# Fitting a nanobody to a SprT-like protein

How can a binder cover greasy side chains while satisfying the charges and backbone groups scattered among them? That is the problem posed by this site on the SprT-like protein of Staphylococcus saprophyticus subsp. saprophyticus.

Target sequence: MIQMDNSALQKLTETISLKYFKMPFKHKAYFNKRLRTTGGRYLLSSHNIEVNEKQFAKFGESAIIDIIKHELCHYHLHLQKKGYQHKDKDFKRLCQQTGAPRFCSAIEKYEDRVNYIYQCQKCASRFPRIRKVDTNKMVCGKCNGKLKELNN

Starting nanobody: DVQLVESGGGLVQAGGSLRLSCAASGFTGKDLIMYWGRQAPGKGREWVSGIFVNFGVAYYADSVKGRFTISRDNAKNTLYLQMNNLKPEDTALYYCARYVGKGVELVYWGQGTQVTVSS

Predicted structure:
Amino acid sequence: MIQMDNSALQKLTETISLKYFKMPFKHKAYFNKRLRTTGGRYLLSSHNIEVNEKQFAKFGESAIIDIIKHELCHYHLHLQKKGYQHKDKDFKRLCQQTGAPRFCSAIEKYEDRVNYIYQCQKCASRFPRIRKVDTNKMVCGKCNGKLKELNN
Amino acid sequence: DVQLVESGGGLVQAGGSLRLSCAASGFTGKDLIMYWGRQAPGKGREWVSGIFVNFGVAYYADSVKGRFTISRDNAKNTLYLQMNNLKPEDTALYYCARYVGKGVELVYWGQGTQVTVSS
């Protein structure tokens, strides 16, 4: 897995903020290795956005865009002195307007749709998938090991 | 599914430049990320660069930052790697890859194109 650095994360956050929120992101975005369970968080005191490096690896790089959009909803609403918590109508409305997921960690819905599980023969990592994977062309993204479909 | 075909490798003297191409078919995804990786003889694969194609945001391994530039031509569905100021340690099989599906651990990659940098 290629590791995105903080400079790239900052630029991505700024670009997403302008494109979807029509407002600049003026604080800092960075990876925080000490986050345990959340995909990211917005810090009320510093106005910074932190992204979980471990959860990013679990959900993949396409999920980082969803994490950033979600945290930017907190960021912009908090700075505008509006309802910035998950339950607030302002938050739900801004998520709908920007395409941010209200539930970034809705991994339960994905797991309900899984039809296949693949295991890397080198590092033993497991990859649940909705659709069948061509194991002759696809390898483990962590270690490039060959994949094996686990029997149902 | 997706097919990836790399080209543009070759033999080049240290300090020189090469431009690698990756022709991709079947690319349809929003927020899709494309990558360049490399594998030197006797070493593991090293990821070199990635790009969020819909946002144009690129990122690089420290070893190539400032020398390599990843880019994409949306009209041709082609990924490029411009490699400048090449060093012998850049000698490797270079391959492109794309992220497919949810969960980053599954990567589709091509056969690769050889780059050899003579000292």

All structures and outcomes here are computed, not measured. Numbering is sequential along each chain. Each variant is compared with the parent sequence, meaning the best design so far.

## V107L

What does a longer side chain do in the binder's CDR3 loop?

Prediction: V107L is tolerated, with no clear gain, and the parent sequence stays. Valine only grazes target K137, M138, V139 and G141. Leucine forms a backbone hydrogen bond with target V139, but contacts elsewhere are both gained and lost.

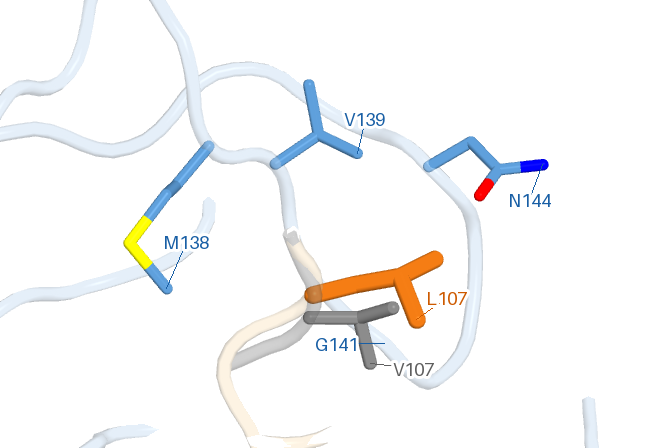
V107L near target M138, V139 and G141, with the old side chain gray, the new one orange and target residues blue. Throughout, dashed lines are the polar contacts of just the one model drawn; the description keeps to bonds found in a majority of the models.

## G103Y

How does an aromatic ring fare in place of this CDR3 glycine?

Prediction: G103Y comes out behind and is dropped. Glycine skims target K58, F59 and G60, whereas tyrosine lies against F59, A63 and I107 and hydrogen-bonds to D66. Binder D31 also ends up near target D66, and repulsion between these acids may outweigh the gains.

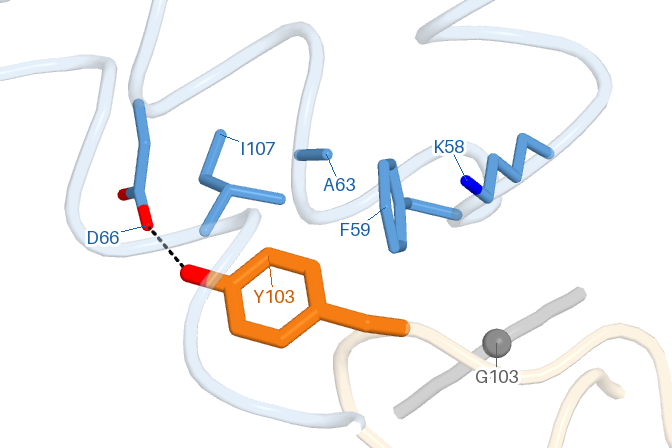
G103Y with target F59, A63, D66 and I107.

## Y99F and L106M

What if CDR3 loses a hydroxyl and gains a flexible methionine?

Prediction: Modelled binding is weaker, so neither change is kept. Binder Y99 hardly meets the target, while phenylalanine reaches target I2 and E61. Methionine retains leucine's target neighbours: F127, R129, V133, M138 and L147. These contacts do not explain the decline.

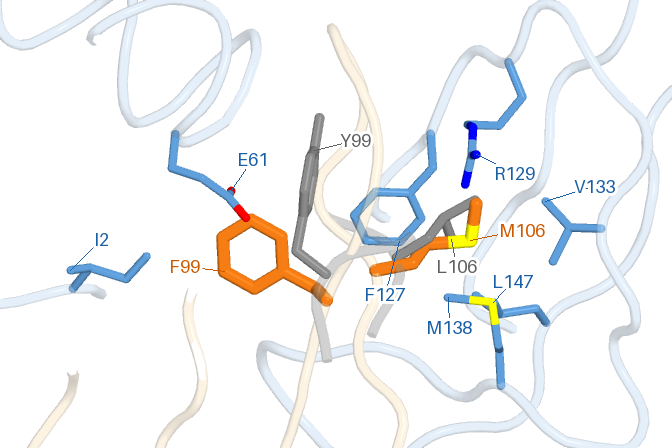
Y99F and L106M with target I2, E61, F127 and M138.

## E105I and Y108Q

What follows when a CDR3 acid turns hydrophobic and a ring becomes an amide?

Prediction: The pair is advantageous and enters the parent sequence. Binder E105 had a backbone hydrogen bond to target G141 and touched K142; isoleucine instead meets target M1. Glutamine gives up tyrosine's contacts with target K137 and M138. Removing a charge may make the loop easier to bury, though neither change is tested alone.

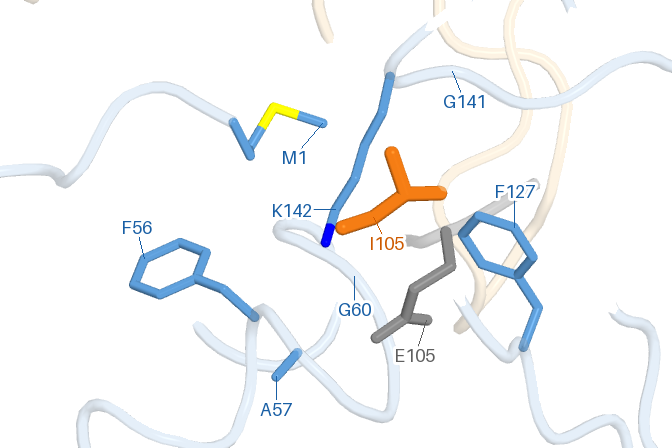
E105I with target M1, G141 and K142.

## L32T, I33H and V104M

How does a more polar CDR1 combine with methionine in CDR3?

Prediction: Computed binding is about the same, and the parent sequence stands. Threonine loses leucine's contacts with target S62 and I65. Histidine keeps target E61 and adds F56. Methionine, like valine, touches target F127, and also reaches K58. Losing the hydrogen bond from binder Y35 to target E61 may help cancel any gain.

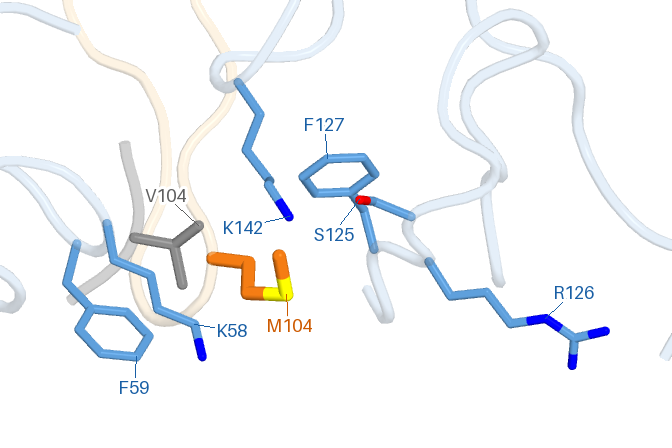
V104M near target K58 and F127, with the old binder laid onto the new pose.

## G103Y alongside I105 and Q108

What does this tyrosine do in the current parent sequence?

Prediction: G103Y comes out slightly ahead and is kept. Where glycine made glancing contact, tyrosine meets target F59, S62, A63, I107 and Y110, with hydrogen bonds to S62 and D66. This time no new approach of binder D31 to target D66 appears, which may explain the reversal. A change's value can depend on the surrounding sequence.

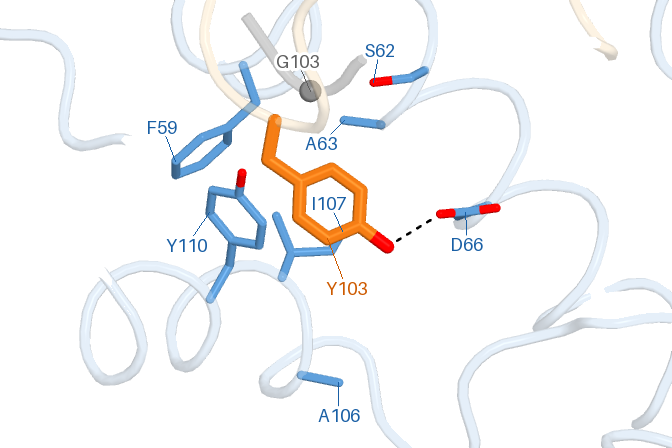
G103Y with target F59, S62, D66 and Y110.

## V57Y and G101Y

What happens when tyrosines replace small residues in CDR2 and CDR3?

Prediction: Expected binding is far weaker, and both are discarded. Binder V57 rested against target A8, K11 and L12, while G101 brushed target S62 and R129. The variant cannot be placed reliably, so crowding at either position is only a guess.

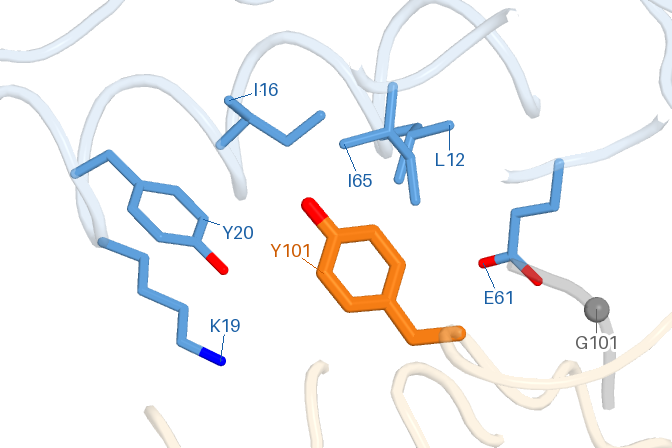
G101Y with target L12, Y20, E61 and I65, the old binder laid onto the new pose.

## F52Y

What does one added hydroxyl do in CDR2?

Prediction: F52Y is severely damaging and is rejected. Phenylalanine nestles among target M4, L12, E61 and I65; with tyrosine, no dependable binding arrangement emerges. This largely hydrophobic patch plausibly lacks room for a hydroxyl, or cannot repay the cost of stripping away its water.

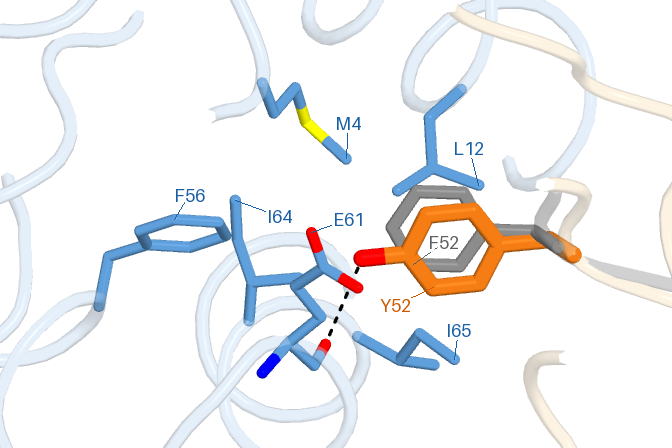
F52Y with target M4, L12, E61 and I65.

## K102R and Y103G

What if CDR3 takes an arginine while its neighbour returns to glycine?

Prediction: The variant finishes about level and is not adopted. Glycine forfeits tyrosine's contacts around target S62 and D66. Lysine only skirted that patch, but the binder shifts, and arginine touches target M138 and makes a backbone hydrogen bond to R129. The new pose may compensate for the missing ring.

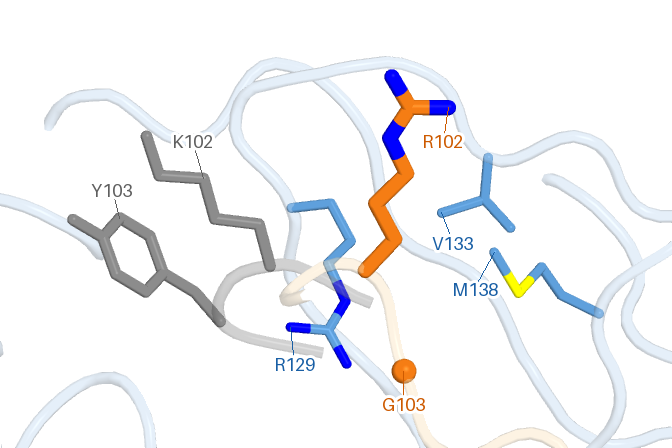
K102R and Y103G near target R129, V133 and M138, with the old binder laid onto the new pose.

## G101R, I105W and L106I

How do added charge, a large ring and different branching suit CDR3?

Prediction: They are tolerated without benefit, leaving the parent sequence unchanged. Tryptophan keeps isoleucine's contacts with target M1 and G60 and adds E61, F127 and K142. Binder I106 trades target R129 for F127 and M138. Unlike glycine, arginine presses against target R129, where like charges may offset those gains.

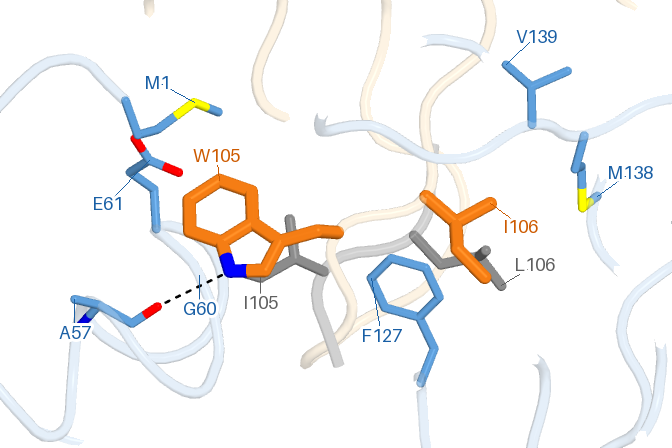
I105W and L106I with target M1, E61, F127 and M138.

## Y99Q, I105W and L106I

What if the same two hydrophobic changes accompany glutamine instead?

Prediction: Modelled binding is stronger, and all three carry forward. Glutamine preserves tyrosine's hydrogen bond to target S62 but loses the one to F59. Tryptophan leaves target K58 and F59, reaches E61 and K142, and adds a hydrogen bond to the G141 backbone. Binder I106 keeps leucine's partners and adds target F127 and M138. Either Q99 or the absence of R101 could explain the difference from the previous variant.

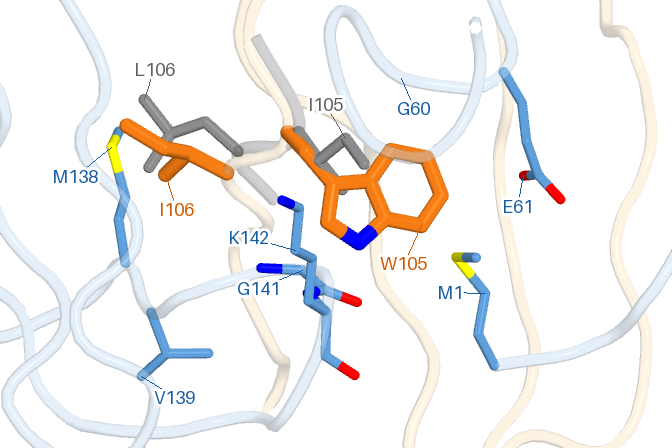
I105W and L106I with target M1, E61, M138 and G141.

## I33V and Q108Y

What comes of trimming CDR1 and restoring a CDR3 ring?

Prediction: Computed binding hardly moves, so the parent sequence remains. Valine keeps isoleucine's contact with target E61 but loses S62. Tyrosine, like glutamine, meets target M138 and adds K137. These small exchanges may balance.

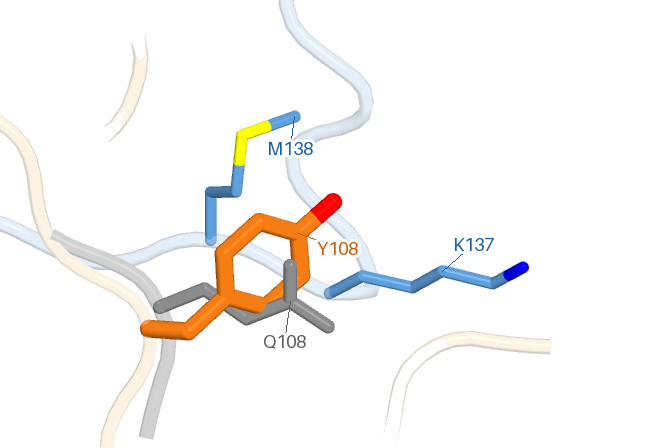
Q108Y with target K137 and M138.

## K102R, V107L and Q108Y

How does CDR3 fare with three larger side chains?

Prediction: The variant falls slightly behind and is set aside. Binder position 102 keeps its salt bridge to target D66 but loses its backbone hydrogen bond to S62. Binder positions 107 and 108 keep their partners. Losing the salt bridge between binder D1 and target K137 may also contribute.

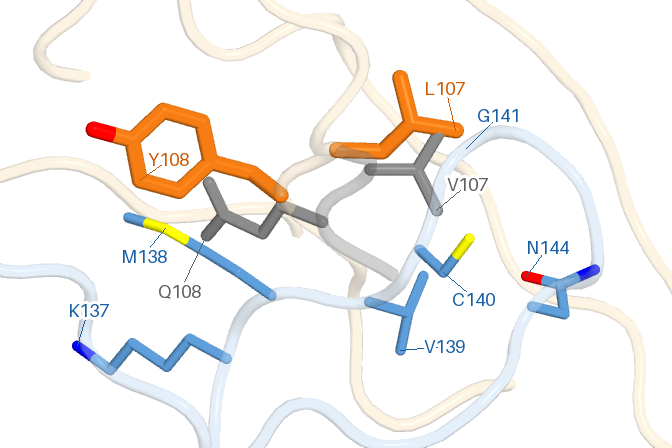
V107L and Q108Y with target K137, M138, V139 and G141.

## L32T and K102S

What do small hydroxyl side chains do in CDR1 and CDR3?

Prediction: Expected binding is much weaker, and neither is retained. Threonine loses leucine's contact with target S62. Serine makes backbone hydrogen bonds to target S62 and A63 but cannot replace lysine's salt bridge to D66. Since L32T appeared in a tolerated combination, the lost charge is the likelier cause, though it is not isolated.

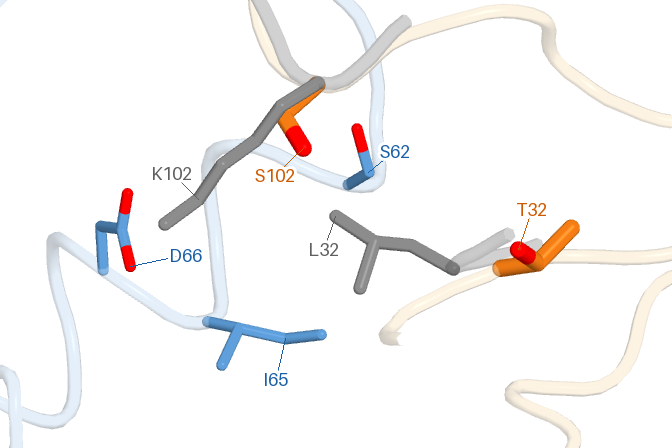
L32T and K102S with target S62, I65 and D66.

## What this target wants

The best design carries Y99Q, G103Y, E105W (by way of isoleucine), L106I and Y108Q. Its predicted binding is far stronger than the starting nanobody's, with moderate confidence in the modelled interface.

Final sequence: DVQLVESGGGLVQAGGSLRLSCAASGFTGKDLIMYWGRQAPGKGREWVSGIFVNFGVAYYADSVKGRFTISRDNAKNTLYLQMNNLKPEDTALYYCARQVGKYVWIVQWGQGTQVTVSS

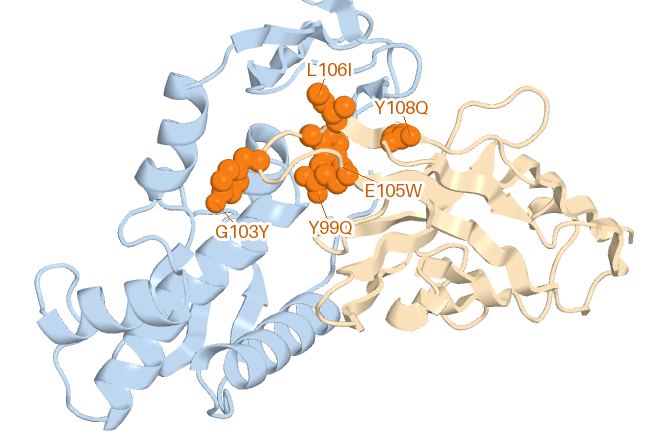
The final complex, with the target pale blue, the binder pale orange and side chains that differ from the start as orange spheres.

The predictions favor a hydrophobic CDR2, with binder F52, F55 and V57 covering the target's helical patch around L12 and I65. In CDR3, they favor a combination: polar Q99 beside target S62, bulky W105 between target M1 and G141, and aliphatic I106 against target F127, V133 and M138. The backbones of binder W105 and V107 pair with target G141 and V139. Near target D66, they favor positive K102 and, modestly and depending on context, aromatic Y103.

They argue against a hydroxyl on binder F52 and against the pairs V57Y with G101Y, L32T with K102S and, less sharply, Y99F with L106M. Placing like charges beside target D66 or R129 may also be worth avoiding.